# Fitting an antibody to an archaeal flavin reductase

A tyrosine sits in a surface loop of the target, a flavin reductase family protein from a Desulfurococcaceae archaeon, and the starting antibody Fv gathers several aromatic side chains around it.

Target sequence: MGSVKADWVYLLHPRPAFVVCSSAENVYDCLAASWVTPVSREPPILMVALSPRRATYSLIKSSGKASVNVLDWSMLDVLHYLGTTSLYKNPNKMANPNIKTSISDGYVRIEGALAVLYCSLRTFLNMGDHDAVFLDVVAVDVNRGYKPKAEVASYNYILHVGGSEYTTNVNSVMVL

Starting design: VH: EVKLVESEGGLVQPGSSMKFSCTASGFTFEIFWMAWVRQVPGKGLEWVANIYGAPGYIDYLDSLKSRFIISRDNAKNILYLQMSSLKSEDTATYYCARAGRGLNMDYWGQGTTLTVSS VL: DIVMTQSQKFMSTSVGDRVSVTCKASQNIDQFLAWYQQKPGQSPKALIYSASTRASGVPDRFTGSGSGTDFTLTINNVQSEDLAYFCQQQYSNPLTFGGGTKLEIK

That tyrosine is Y88, and its loop continues through K89, P91 and N92 into a helix bearing M94 and A95. A second target patch, A24 to Y28, spans two strands and the turn between them.

Antibody residues are marked VH or VL and numbered sequentially along each chain; unmarked residues are the target's. Each mutant is compared with the template, the best design so far. All structures and outcomes here come from computation, and none was measured in a laboratory.

## VH I31D+F32H+Y57D

Q: What happens when three largely hydrophobic side chains become polar?

A: The modelled interaction gets much weaker. In the template, VH I31 rests against A24, E25 and L59, VH F32 against E25 and V27, and VH Y57 against Y88 and K89. The mutant cannot be placed reliably, but lost nonpolar surface and a negative charge near E25 are plausible costs.

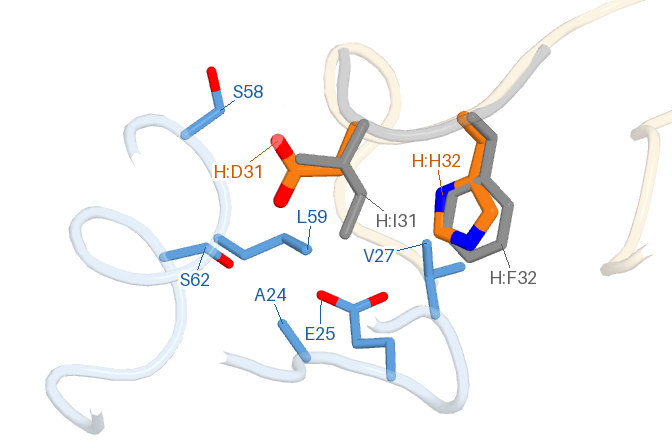
VH I31D+F32H laid onto the template's pose near A24, E25, V27 and L59, with old side chains gray, new ones orange and target residues blue. Each close-up shows one of several predicted models, with close polar atoms joined by dashes; the text goes by what most predictions agree on, which may be fewer bonds.

## VH F32H+G102Y

Q: How does histidine in CDR-H1 fare alongside tyrosine in CDR-H3?

A: This pair weakens the modelled interaction. VH G102 only grazes P91 and N92, while VH F32 covers E25 and V27, a job that polar histidine may do less well. With no dependable pose, neither replacement can be singled out.

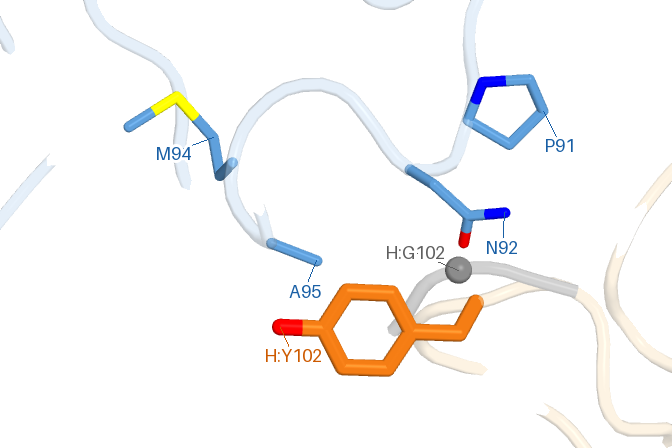
VH G102Y beside target P91, N92, M94 and A95.

## VH Y57F+R101L

Q: What follows from removing a hydroxyl and a positive charge?

A: A weaker modelled interaction follows. VH R101 in CDR-H3 lies against Y28 and hydrogen-bonds to the N26 backbone, a bond that leucine's side chain cannot make. Phenylalanine retains the ring that VH Y57 sets against Y88 and K89, so suspicion leans toward the leucine, although the new contacts are uncertain.

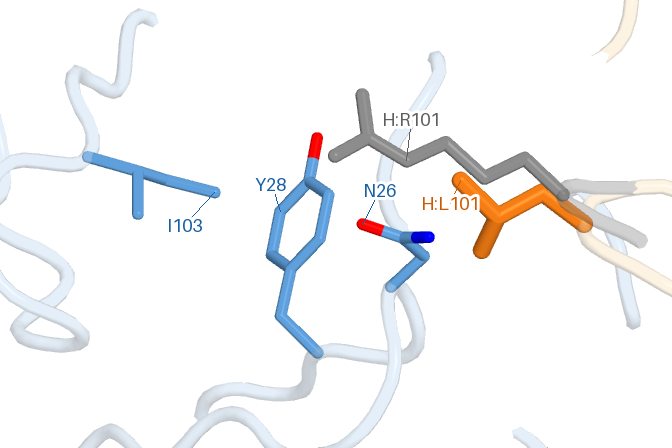
VH R101L near target N26 and Y28.

## VH L103H + VL Y91E

Q: How do more polar residues in CDR-H3 and CDR-L3 compare with the originals?

A: They make the modelled interaction weaker. VH L103 meets the nonpolar ring of P91, which histidine may suit less well. VL Y91 bonds to N92 through its backbone, something glutamate could also do in principle, but the mutant's pose is too doubtful to tell.

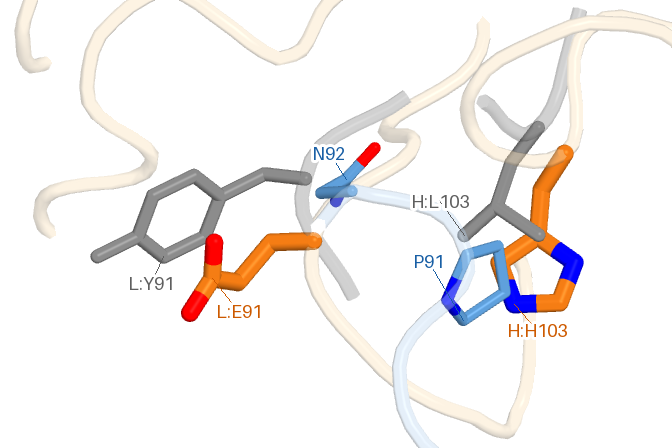
VH L103H + VL Y91E with target P91 and N92.

## VH Y57W+G102N+L103I

Q: What do a larger ring, an amide and a shifted branch do together?

A: The modelled interaction weakens. All three positions face the target's tyrosine loop: VH Y57 at Y88 and K89, VH L103 at P91, and VH G102 loosely at P91 and N92. The new shapes may fit poorly, but no trustworthy structure shows how.

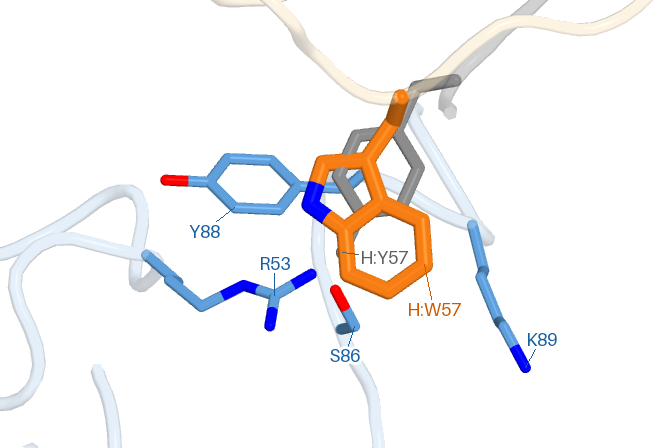
VH Y57W near target R53, Y88 and K89.

## VH W33D+Y57M + VL F32L

Q: What is the effect of exchanging three aromatics for open chains?

A: The modelled interaction becomes far weaker, with no settled pose. VH W33 covers Y88 and P91 in the template, VH Y57 meets Y88 and K89, and VL F32 meets N92 and A95. Small, charged aspartate seems the poorest substitute for such broad packing surfaces, though its effect is not isolated.

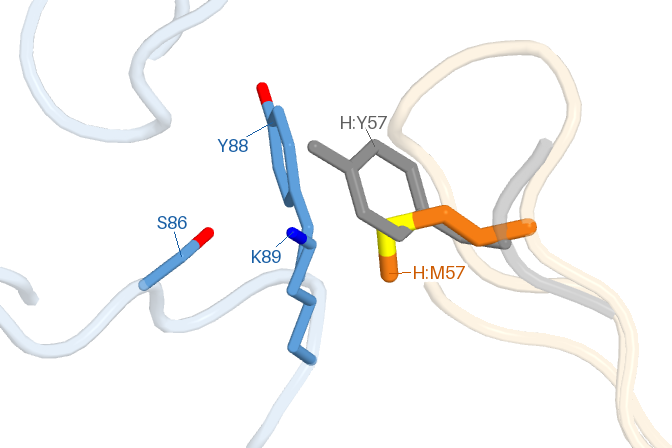
VH Y57M laid onto the template's pose beside target S86, Y88 and K89.

## VH Y57R+G102K + VL Y91F

Q: How does the site respond to two positive charges and one less hydroxyl in CDR-L3?

A: The result is a much weaker modelled interaction. Arginine replaces the ring touching Y88 and K89, where like charges may repel, and lysine replaces the glycine skimming P91 and N92. The backbone bond from VL Y91 to N92 should not need a hydroxyl. These remain inferences, since the mutant's placement is unresolved.

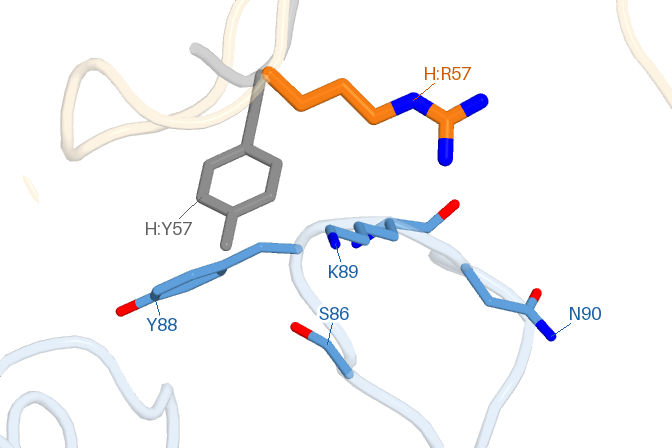
VH Y57R laid onto the template's pose near target Y88, K89 and N90.

## VH W33F+R101N

Q: What happens when a ring shrinks and arginine gives way to a short amide?

A: The modelled interaction gets much stronger, and this mutant becomes the template. VH F33 keeps tryptophan's contacts with Y88 and P91 and adds L87. VH N101 trades arginine's bond to the N26 backbone for one to the Y28 backbone, while nestling against V27 and Y28.

The unchanged VH G102 also gains a main-chain hydrogen bond with the P91 backbone. Smaller side chains may let the antibody loops settle closer, but the credit belongs to the pair.

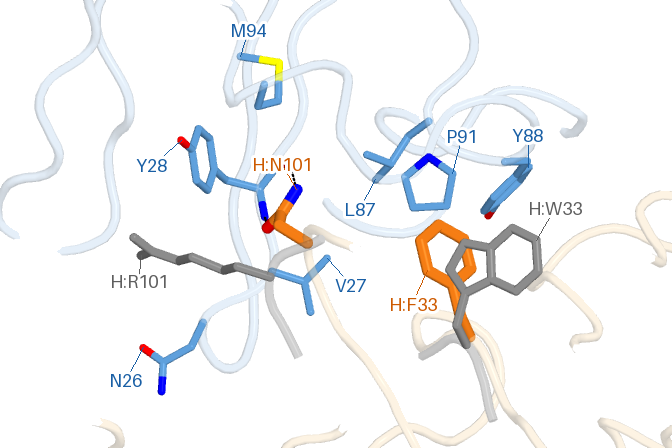
VH W33F+R101N among target N26, V27, Y28, L87, Y88 and P91.

## VH G100L + VL F32Y

Q: What comes of adding leucine to CDR-H3 and a hydroxyl to CDR-L1?

A: The modelled interaction comes out weaker. VH G100 only brushes V27; leucine reaches N26, but neighbouring VH N101 loses its packing against V27. VL Y32 meets N92 and A95 just as phenylalanine does. Glycine may allow a loop shape that leucine disturbs, though the hydroxyl could also contribute.

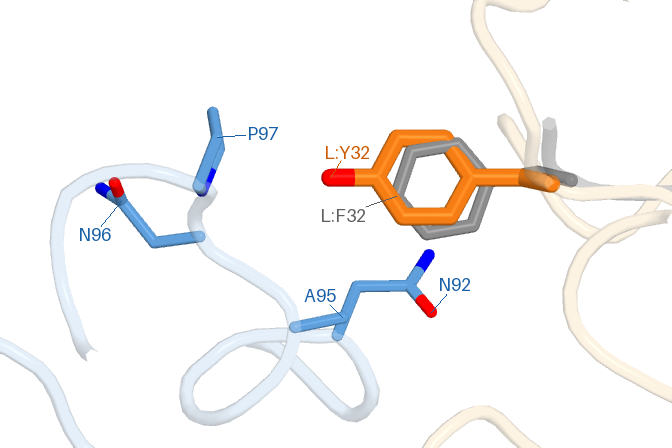
VL F32Y beside target N92 and A95.

## VH F33Y+N101F

Q: How do tyrosine and phenylalanine fare at these CDR-H1 and CDR-H3 positions?

A: They weaken the modelled interaction greatly, leaving no reliable pose. Phenylalanine cannot reproduce the side-chain bond from VH N101 to the Y28 backbone. Tyrosine adds a hydroxyl where VH F33 meets L87, Y88 and P91, a largely nonpolar patch that may offer it no partner.

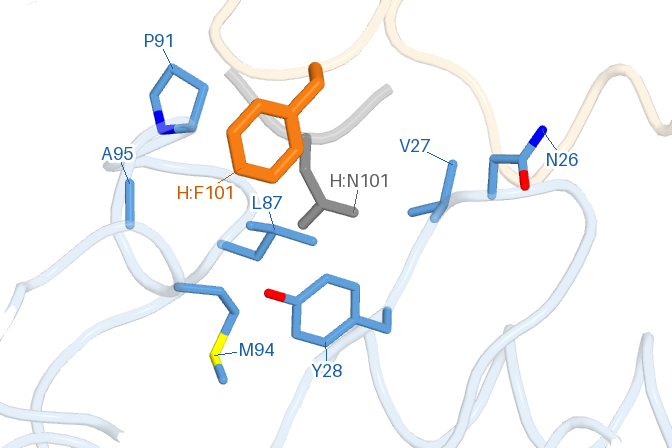
VH N101F near target V27, Y28, P91 and M94.

## VH F27Y+Y57E + VL Q90T

Q: What is the net effect of a new hydroxyl, an acid and a shorter polar side chain?

A: The modelled interaction is essentially unchanged, and the template stays. Either ring at VH 27 hardly reaches E25. VL T90 preserves the bond to N92, which uses the antibody's backbone. VH E57 gives up Y88 but keeps K89, where opposite charges might offset the lost packing.

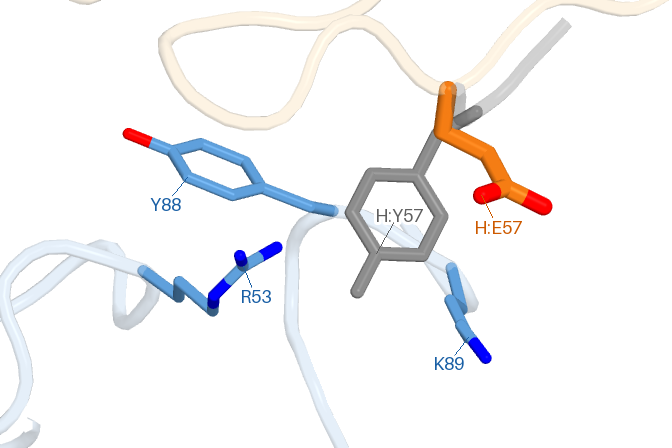
VH Y57E with target R53, Y88 and K89.

## VH T28N+N101F

Q: What if phenylalanine at VH 101 is paired with asparagine in CDR-H1?

A: The modelled interaction gets far weaker. VH T28 hydrogen-bonds to E25 through both backbone and side chain, and VH N101 bonds to the Y28 backbone, so two polar anchors change at once. The new contacts are unknown, but a second large loss involving VH N101F suggests that the amide matters.

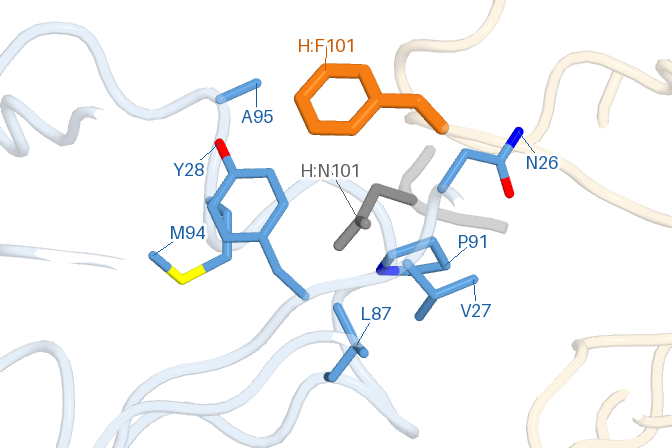
VH N101F shown with target N26, V27, Y28 and L87.

## VH T28R+Y57E

Q: How does arginine in CDR-H1 combine with glutamate in CDR-H2?

A: Together they give a weaker modelled interaction. VH R28 keeps the backbone bond to E25, lies along E25 and S62, and bonds to S62, but threonine's side-chain bond to E25 disappears. VH E57 again keeps K89 and loses Y88. Because that glutamate appeared in a neutral mutant, arginine is the likelier cost, perhaps because a flexible chain replaces a compact hydrogen-bonding group.

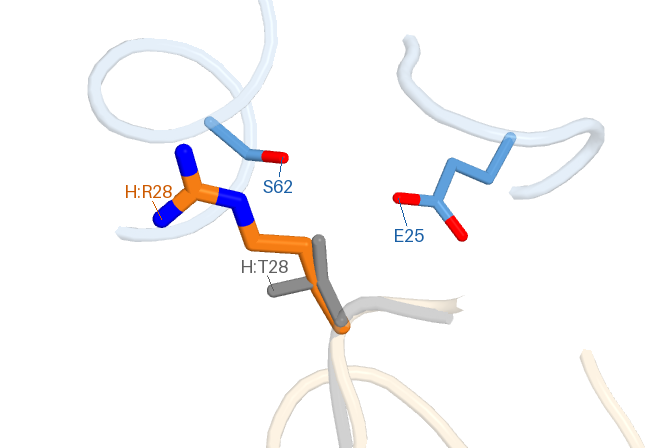
VH T28R beside target E25 and S62.

## VH I31F+F33Y+G53L

Q: What does enlarging three residues across CDR-H1 and CDR-H2 do?

A: It makes the modelled interaction much weaker. In the template, VH I31 fits between A24, E25 and the helix residues S58 and L59, VH F33 meets L87, Y88 and P91, and VH G53 skims Y88. Crowding is plausible, but without a credible pose it cannot be located.

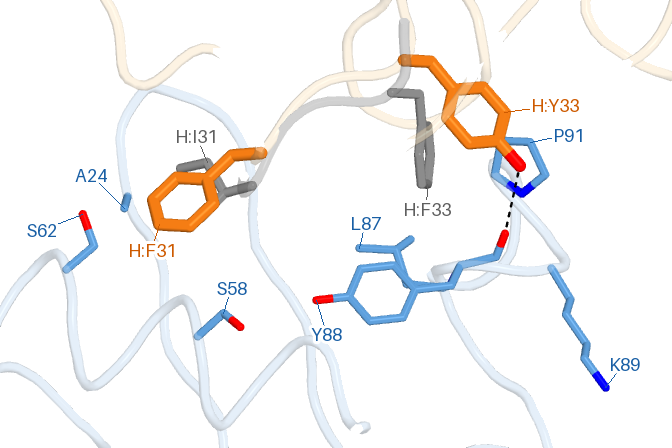
VH I31F+F33Y near target A24, S58, L87, Y88 and P91.

## VH G53L+N101T

Q: How do two branched side chains compare with glycine and asparagine?

A: The modelled interaction weakens sharply, and the pose is uncertain. Threonine is polar but may be too short to reach the Y28 backbone as VH N101 does. Leucine adds bulk where VH G53 passes Y88 and restricts the backbone, so either replacement could be responsible.

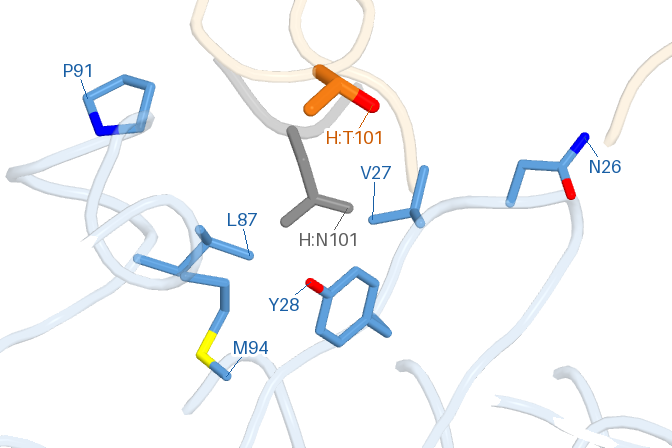
VH N101T near target N26, V27 and Y28.

## VH A54P+G102F + VL Y91D

Q: What happens with proline in CDR-H2, phenylalanine in CDR-H3 and aspartate in CDR-L3?

A: The modelled interaction gets stronger, and all three replacements enter the template. VH F102 keeps glycine's backbone bond to P91 and now lies against Y28, N92, M94 and A95, bridging the two target patches. VH P54 touches Y88 as alanine did, while VL D91 loses the backbone bond to N92.

The new ring is the most visible explanation, though it is not isolated. The similar VH G102Y appeared in a weaker mutant, but with an extra hydroxyl, an earlier template and VH F32H alongside.

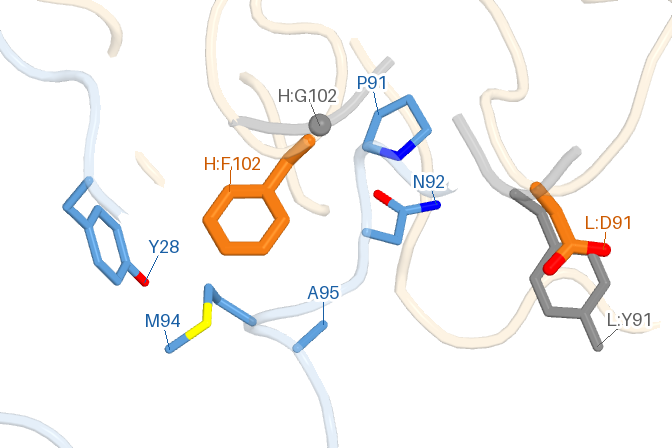
VH G102F + VL Y91D among target Y28, P91, N92, M94 and A95.

## VH F27L+G53K+F102T

Q: What results from replacing two phenylalanines and introducing a lysine?

A: A far weaker modelled interaction results. VH T102 holds no steady contact, losing both the ring's packing and the P91 bond. VH L27, like phenylalanine, scarcely meets E25. VH K53 presses on Y88, which glycine only skimmed, and may displace its neighbours: VH F33 loses L87 and Y88, and VH P54 loses Y88. New contacts from VH I31 to V27, VH Y52 to L87 and VH Y57 to the Y88 backbone evidently do not compensate.

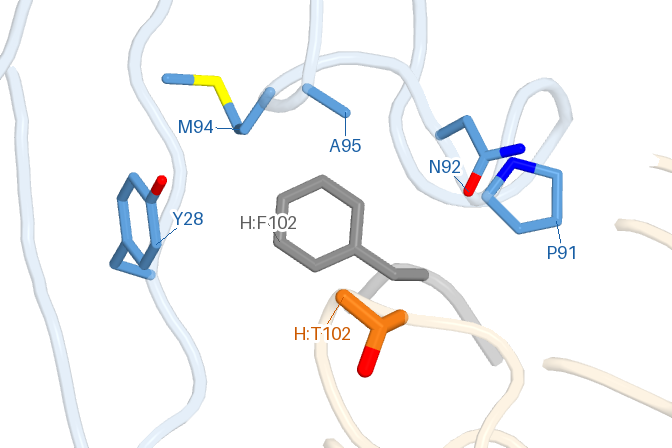
VH F102T with target Y28, P91, N92, M94 and A95.

## The resulting design

The best design carries VH W33F+A54P+R101N+G102F + VL Y91D. Its interface is confidently predicted, and its modelled interaction is much stronger than the starting design's.

Final sequence: VH: EVKLVESEGGLVQPGSSMKFSCTASGFTFEIFFMAWVRQVPGKGLEWVANIYGPPGYIDYLDSLKSRFIISRDNAKNILYLQMSSLKSEDTATYYCARAGNFLNMDYWGQGTTLTVSS VL: DIVMTQSQKFMSTSVGDRVSVTCKASQNIDQFLAWYQQKPGQSPKALIYSASTRASGVPDRFTGSGSGTDFTLTINNVQSEDLAYFCQQQDSNPLTFGGGTKLEIK

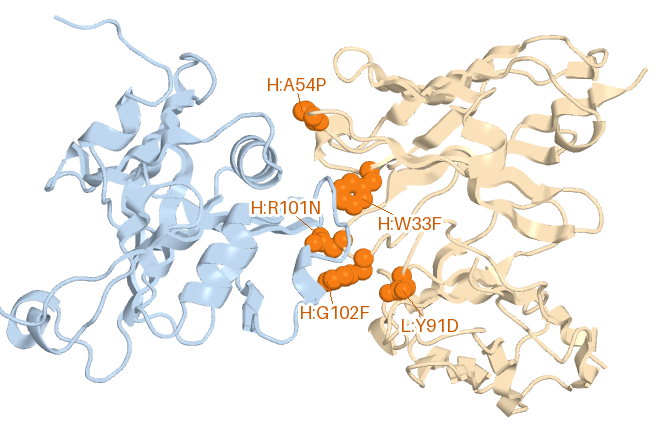
The whole final complex, with the target pale blue, the antibody pale orange and side chains that differ from the start as orange spheres.

## What this target wants

Around L87, Y88 and P91, the predictions favor a largely nonpolar cover: phenylalanine at VH 33, supported by VH Y52, VH P54 and VH L103. In CDR-H3 they favor a short amide at VH 101, bonded to the Y28 backbone, beside a phenylalanine at VH 102 that spans Y28 and the helix at M94 and A95.

On the flanks, the preferred model keeps a small hydroxyl side chain at VH 28 for E25 and S62, hydrophobic residues at VH 31 and VH 32 for the surface around A24, V27 and L59, and a ring at VL 32 for N92 and A95. VH 57 and the backbone-bonded VL 90 appear more tolerant.

The predictions disfavor mutants with aspartate or tyrosine at VH 33, bulk at VH 53, leucine, phenylalanine or threonine at VH 101, or asparagine, lysine or threonine at VH 102. Every mutant combines replacements, so each of these single-position preferences is an inference.